# Mutating a nanobody against a bacterial DUF4440 domain-containing protein

The target, a DUF4440 domain-containing protein: MNTSDLELAIAKEEKLLEAMQTNNIELLDRLLHDELLFHTPDGQTVTKAMDLNNYRSGHVNWRTLTPSDRMIHQIGDNIIVAVTVEIQGNYFGQEINGKFRYLRVWKQFHDDWKVIAGSVVVISST

The starting nanobody: QVQLQESGGGLVQAGGSLRLSCTTSGRTSRIKVLSWFRQAPGEEREFVGAINRVLRSTYYADSVKGRFTISRDNAKNTFYLQMNSLKTEDTAVYYCAASGIMVPQTEEDFDYWGQGTQVTVSS

Here is the predicted structure of the unmutated complex.
Amino acid sequence: MNTSDLELAIAKEEKLLEAMQTNNIELLDRLLHDELLFHTPDGQTVTKAMDLNNYRSGHVNWRTLTPSDRMIHQIGDNIIVAVTVEIQGNYFGQEINGKFRYLRVWKQFHDDWKVIAGSVVVISST
Amino acid sequence: QVQLQESGGGLVQAGGSLRLSCTTSGRTSRIKVLSWFRQAPGEEREFVGAINRVLRSTYYADSVKGRFTISRDNAKNTFYLQMNSLKTEDTAVYYCAASGIMVPQTEEDFDYWGQGTQVTVSS
Repeated sequence: MNTSDLELAIAKEEKLLEAMQTNNIELLDRLLHDELLFHTPDGQTVTKAMDLNNYRSGHVNWRTLTPSDRMIHQIGDNIIVAVTVEIQGNYFGQEINGKFRYLRVWKQFHDDWKVIAGSVVVISST
Repeated sequence: QVQLQESGGGLVQAGGSLRLSCTTSGRTSRIKVLSWFRQAPGEEREFVGAINRVLRSTYYADSVKGRFTISRDNAKNTFYLQMNSLKTEDTAVYYCAASGIMVPQTEEDFDYWGQGTQVTVSS
């Protein structure tokens, strides 16, 4: 992966976290592929439509998202991102204060990159 | 297919402490949230607190926050409600309940209930 591609991947990841933290539905819609599948910590599968609805309805409200330990691998027109995110927020009425490890796949479509798959596991919480 | 049994209720003076236990058995691998509820005579059942096994979090009703804590012992398939600084208003039958939903919102989201244990706080 060359330096400009790495910088682009980091910039896309930062835009995604910003969209999540601000409940920016329009930005999420642009960053997420329509056929995205995402696994929650309990092994449930969430589609893009379900994920956007969770943000739109206010069921998910991330007040702070702090990334660390980012690993980025490029495989053809795909970028694989592993990142730990420390989260403070509210999830379906439950206060969240913990560390979560995300795995995301970004794929290039013409001149834009979209998340096509992901999962999250719990590392620690209080 | 999941059985819950409470124990540890009794009579205690105001300001005192008591620890309730809930032993779980059966097909417990699918249980995601374990909760305590309570009901005083003539009142509706109310949420007390819960432990979320998936998110590894605990959360409490405002009326007990800071006084009650939930913990678990995986080796004994038991979770606990430690009740400190008890008040006469804490007098109730206490129930443990279990849910297979990661984010239960109402009592109807809890499919399994214990029989209840009486806690009486005297002045």

Residues are numbered sequentially along each chain, without an antibody numbering scheme. The site includes the target's loop residues P41, D42 and F92 and its strand residues Y91, Q94, I96, V122, I123 and S125.

The nanobody starts with all three binding loops engaged. In CDR1, K32 forms a salt bridge with target D42. CDR2 spans target P41, Q94 and S125, while CDR3 lies against target Y91 and F92. All structures and binding outcomes here are computational estimates, and none has been measured.

## 1. V103T

Binder V103, in CDR3, rests against target Y91 and F92, so what happens when it becomes threonine?

The predicted effect is positive, and this candidate becomes the current lead. T103 keeps both aromatic neighbours. Elsewhere, binder L55 gains contact with target P41, and binder Q105 packs against target F92. Threonine has nearly the shape of valine, so the benefit may come from a small resettling of the loops.

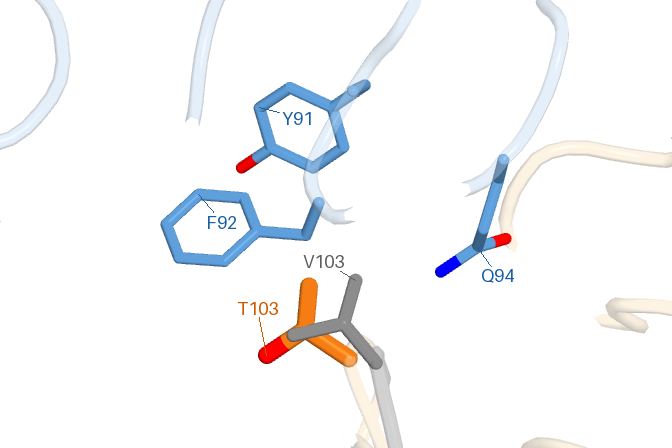
V103T beside target Y91, F92 and Q94, with the old side chain gray, the new one orange and target residues blue. Only one of the repeated predictions is pictured each time, with dashes for its possible hydrogen bonds; a bond that most other predictions lack is treated as absent in the text.

## 2. S57K and Y59S

In CDR2, S57 only grazes target Q94, E95, I96 and S125, while Y59 lies against Q94. How does a candidate with lysine at 57 and serine at 59 fare?

It ranks far worse than the current lead and cannot be placed reliably on the target. The long, charged lysine may fit poorly, or the tyrosine ring may be missed, but the paired mutations leave this open.

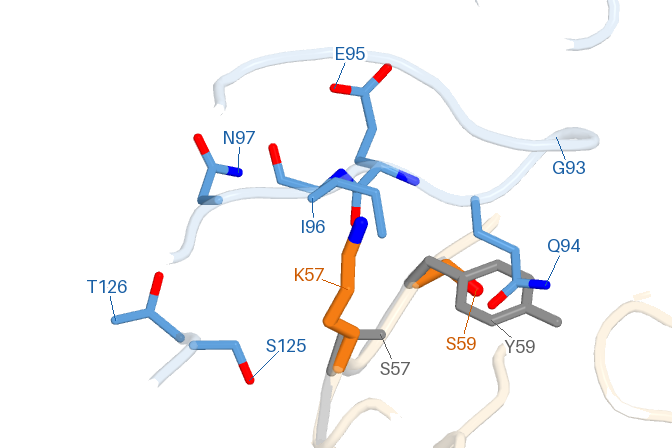
S57K and Y59S laid onto the earlier design's pose, near target Q94, E95, I96 and S125.

## 3. S57Y

What if binder S57, with its faint contacts around target Q94 and S125, changes alone to tyrosine?

Predicted affinity decreases sharply, and the mutation is dropped. No dependable binding geometry emerges. Position 57 is evidently sensitive even though serine touches little, perhaps because a long phenolic side chain does not fit the available space.

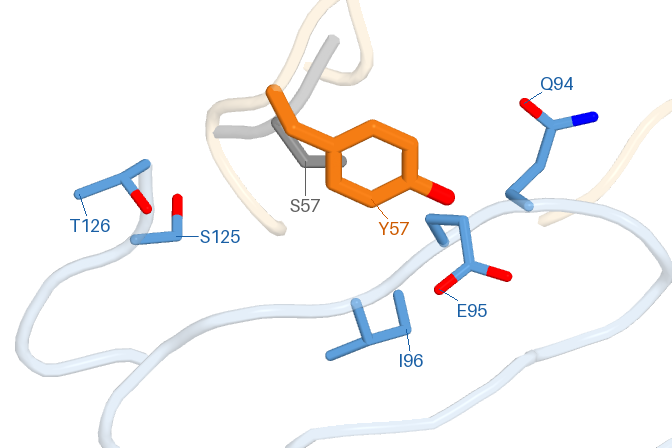
S57Y with target Q94, E95, I96, S125 and T126.

## 4. N52R and S57M

Binder N52 hydrogen-bonds to target Q94, which binder S57 also brushes. What do arginine at 52 and methionine at 57 do?

The modelled interaction gets much weaker, so the current lead stands. The placement is too uncertain to assign contacts. Two longer side chains could crowd Q94 and disrupt its hydrogen bond, though neither mutation can be blamed individually.

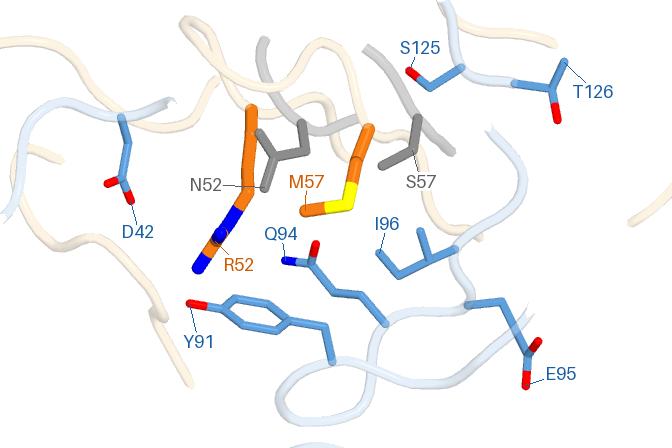
N52R and S57M near target D42, Y91, Q94 and S125.

## 5. L55Y

In CDR2, L55 touches target P41 and Y91, and its backbone hydrogen-bonds to target S125. How does tyrosine compare?

The predicted effect is strongly negative, and leucine stays. With no trustworthy pose, the reason is an inference: this nonpolar patch may suit a branched aliphatic side chain better than a rigid ring with a polar tip.

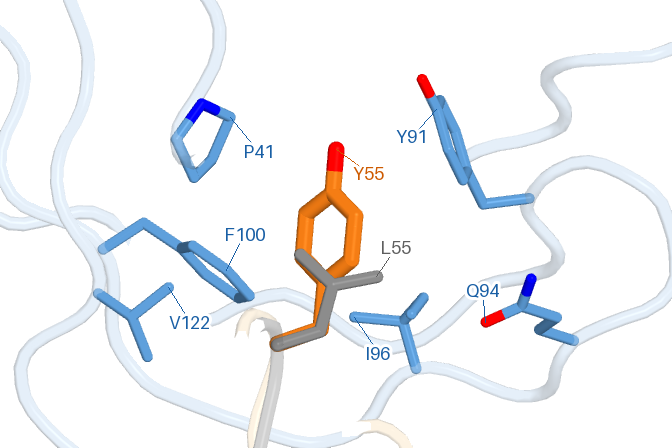
L55Y among target P41, Y91, I96, F100 and V122.

## 6. V54N and Q105Y

Binder V54 sits against target P41 and D42, while binder Q105 touches target F92 and hydrogen-bonds to its backbone. What follows from asparagine at 54 and tyrosine at 105?

This candidate ranks far worse and is set aside, with no convincing arrangement on the target. A polar amide may be a poor partner for the proline ring, and tyrosine may be awkward beside F92. Either or both could be responsible.

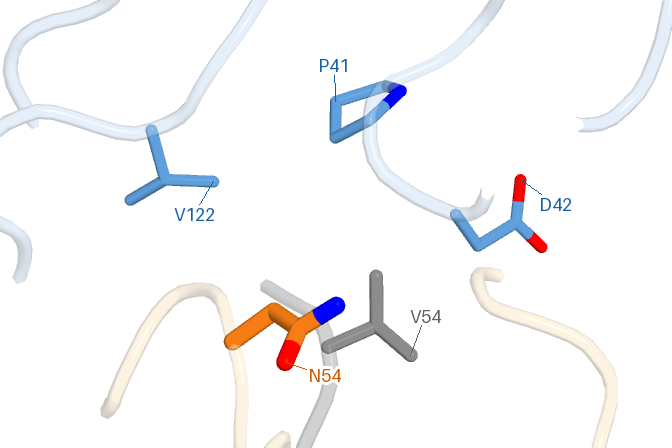
V54N with target P41, D42 and V122.

## 7. Y59T

Binder Y59 leans on target Q94. What happens when threonine replaces it?

Predicted affinity is essentially unchanged, and the current lead keeps tyrosine. T59 hydrogen-bonds to the backbone of target E95. Meanwhile, binder L55 trades target P41 and Y91 for Q94, and binder M102 loses its backbone hydrogen bond to Q94. The gains and losses appear to cancel, suggesting that a ring at 59 is not essential.

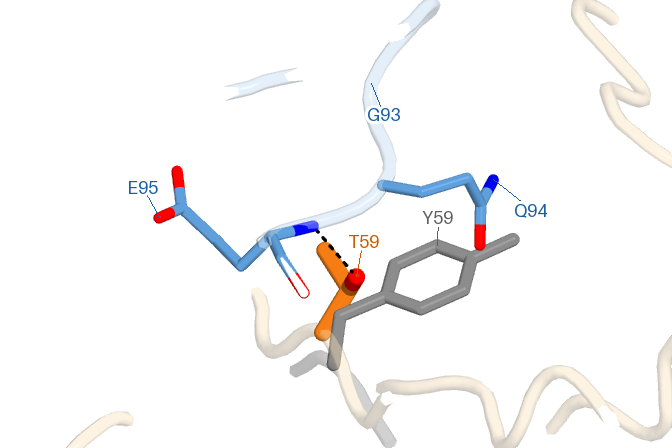
Y59T beside target G93, Q94 and E95.

## 8. S57H

Binder S57 still skims target Q94, E95, I96 and S125. What does histidine do here?

The modelled interaction gets stronger, and S57H joins V103T in the current lead. H57 both packs against target Q94 and hydrogen-bonds to it. Its compact ring, with nitrogens that can donate or accept a hydrogen bond, probably reaches a partner that serine hardly can. The tyrosine, lysine and methionine candidates suggest that added size alone is not enough.

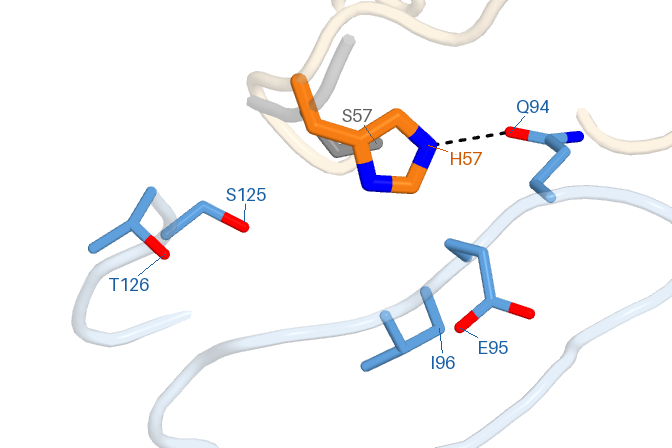
S57H with target Q94, E95, I96, S125 and T126.

## 9. V54I and Q105L

Binder V54 contacts target P41 and D42, and binder Q105 meets target F92 through packing and a hydrogen bond to its backbone. How do isoleucine at 54 and leucine at 105 compare?

Predicted affinity increases, and both mutations are carried forward. I54 retains the partners of valine. L105 gives up the hydrogen bond but lies against target H59 as well as F92. Fuller nonpolar packing is a plausible reason, although the gain belongs to the pair and cannot be divided between them.

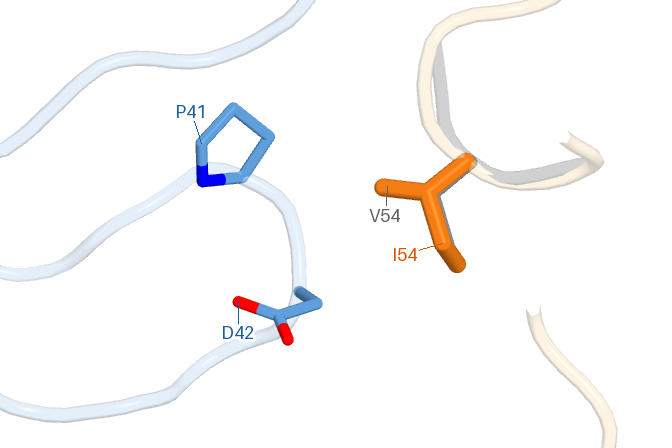
V54I beside target P41 and D42.

## 10. L55N

In the current lead, L55 rests on target Y91. What if it becomes asparagine, which is similar in size but polar?

The candidate ranks far worse and is discarded. Its position on the target is unresolved, but an amide would probably shed water here without finding good partners. Taken with L55Y, this suggests that both the shape and the hydrophobicity of leucine matter.

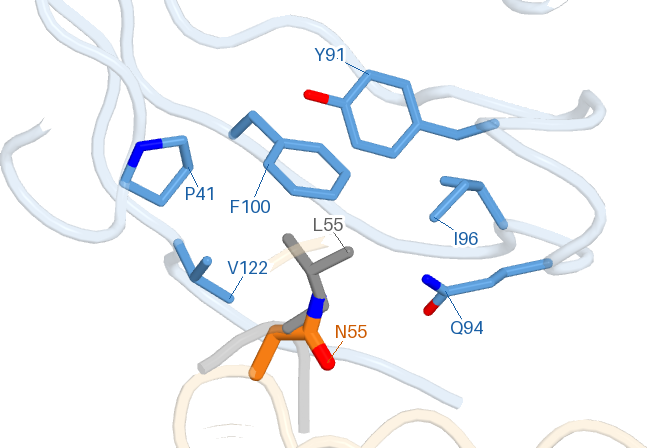
L55N laid onto the earlier design's pose, near target P41, Y91, I96, F100 and V122.

## 11. G100R

Binder G100, in CDR3, has no consistent contact with the target. What does arginine change?

The predicted effect is about neutral, and glycine is retained. R100 finds no lasting partner either, so its bulk and charge are probably accommodated away from the interface.

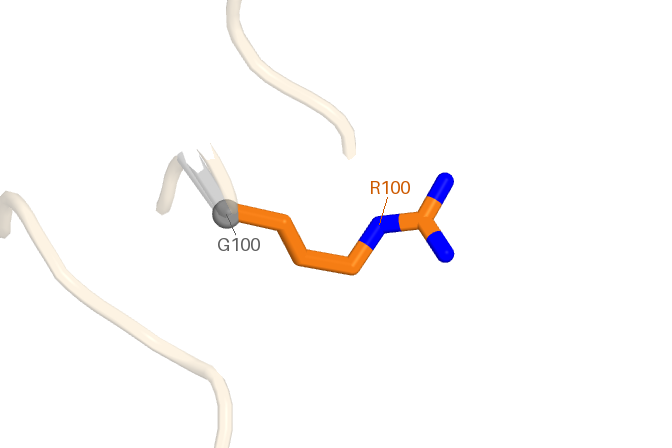
G100R, with no target residue close enough to draw.

## 12. H57S

Binder H57 hydrogen-bonds to target Q94. What happens if it returns to serine, now that I54 and L105 are present?

The modelled interaction gets much weaker, so histidine remains. S57 makes only glancing contact with target Q94, E95, S125 and T126, and the hydrogen bond is gone. This single reversal isolates the contribution of histidine and points to its bond with Q94 as the likely source.

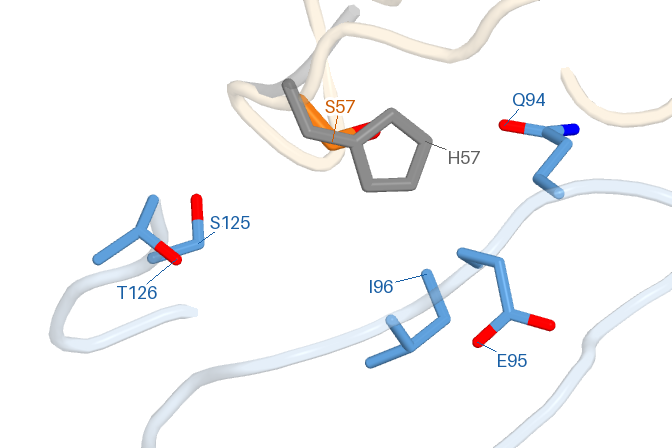
H57S with target Q94, E95, I96, S125 and T126.

## 13. T106S

Binder T106, in CDR3, has no persistent target partner. How does serine, one methyl group smaller, fare?

Predicted affinity decreases, and the current lead keeps threonine. S106 also lacks a steady partner, so the contacts do not explain the loss. An indirect effect on loop shape is possible.

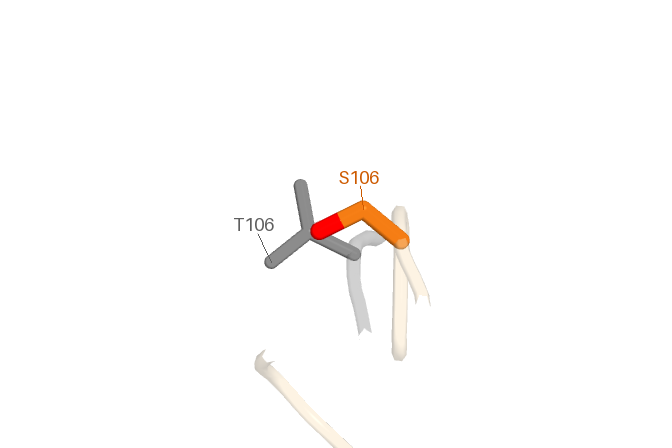
T106S, with no target residue close enough to draw.

## 14. M102S

In CDR3, M102 lies across target P41, D42 and Y91, and its backbone hydrogen-bonds to target Q94. What comes of shortening it to serine?

The predicted effect is negative, and methionine stays. S102 keeps the backbone bond and adds a hydrogen bond to target D42. However, the packing of methionine disappears, and binder K32 no longer packs against D42. The new polar contact seems unable to make up for the lost nonpolar surface.

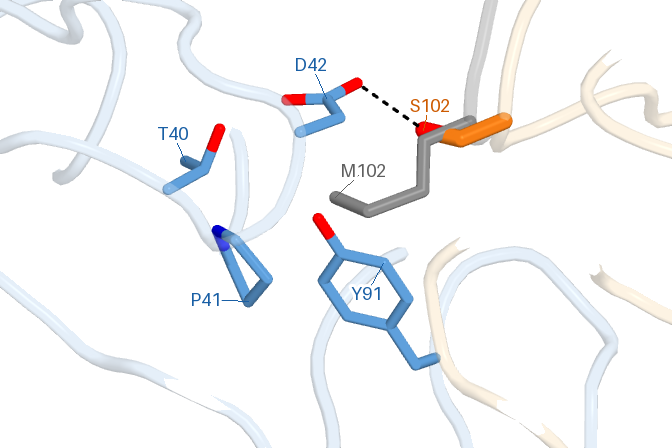
M102S near target T40, P41, D42 and Y91.

## 15. I54V and H57S

Binder I54 touches target P41 and D42, and binder H57 hydrogen-bonds to target Q94. What if both revert to their starting residues?

This candidate ranks far worse, leaving the current lead in place. V54 keeps the same partners, while S57 scarcely reaches Q94 and its neighbours. Because H57S alone already causes a large predicted loss, the result says little about valine versus isoleucine at 54.

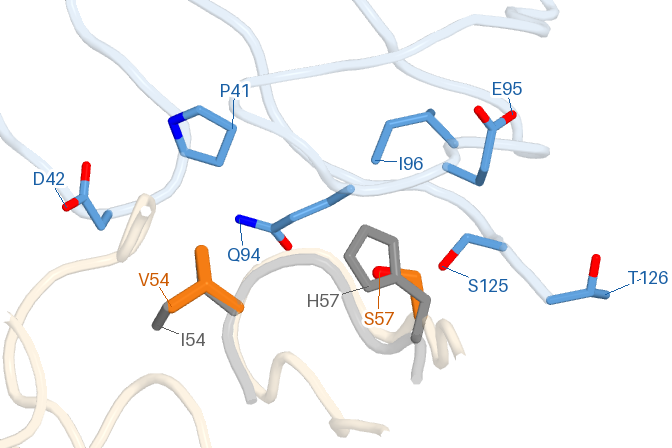
I54V and H57S near target P41, D42, Q94 and S125.

## The best design and what the target wants

The best design is candidate 9, which carries V54I, S57H, V103T and Q105L. It ranks far better than the starting nanobody, and its interface is predicted with confidence.

Its sequence: QVQLQESGGGLVQAGGSLRLSCTTSGRTSRIKVLSWFRQAPGEEREFVGAINRILRHTYYADSVKGRFTISRDNAKNTFYLQMNSLKTEDTAVYYCAASGIMTPLTEEDFDYWGQGTQVTVSS

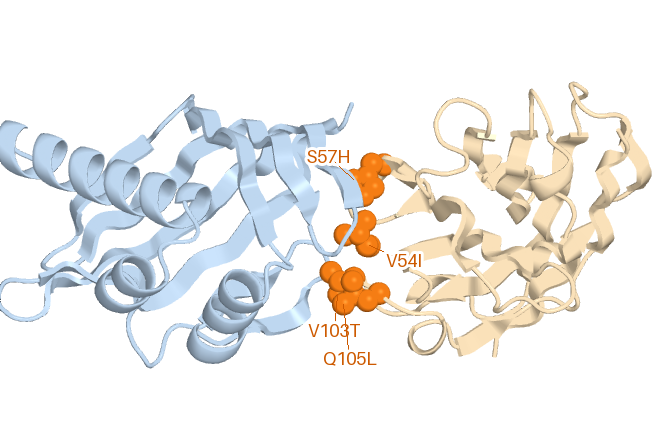
The final complex, with the target pale blue, the binder pale orange and the side chains that differ from the start as orange spheres.

The predictions favor nonpolar packing over target P41, Y91 and F92. On the binder, that means leucine at 55, methionine at 102 and a branched aliphatic residue at 54, with I54 and L105 supported as a pair. At 103, threonine is preferred to valine beside the aromatic rings.

Around target Q94, they favor compact hydrogen-bonding side chains, with histidine at binder 57 alongside N52, while position 59 accepts tyrosine or threonine. Binder K32 supplies the salt bridge to target D42, and binder R56 contacts target V122 and S125, though neither is tested by mutation.

The predictions argue against tyrosine or asparagine at binder 55, tyrosine or serine at 57, and serine at 102 or 106. Long side chains at 52 and 57, asparagine at 54, serine at 59 and tyrosine at 105 also call for caution, although that evidence comes from paired mutations.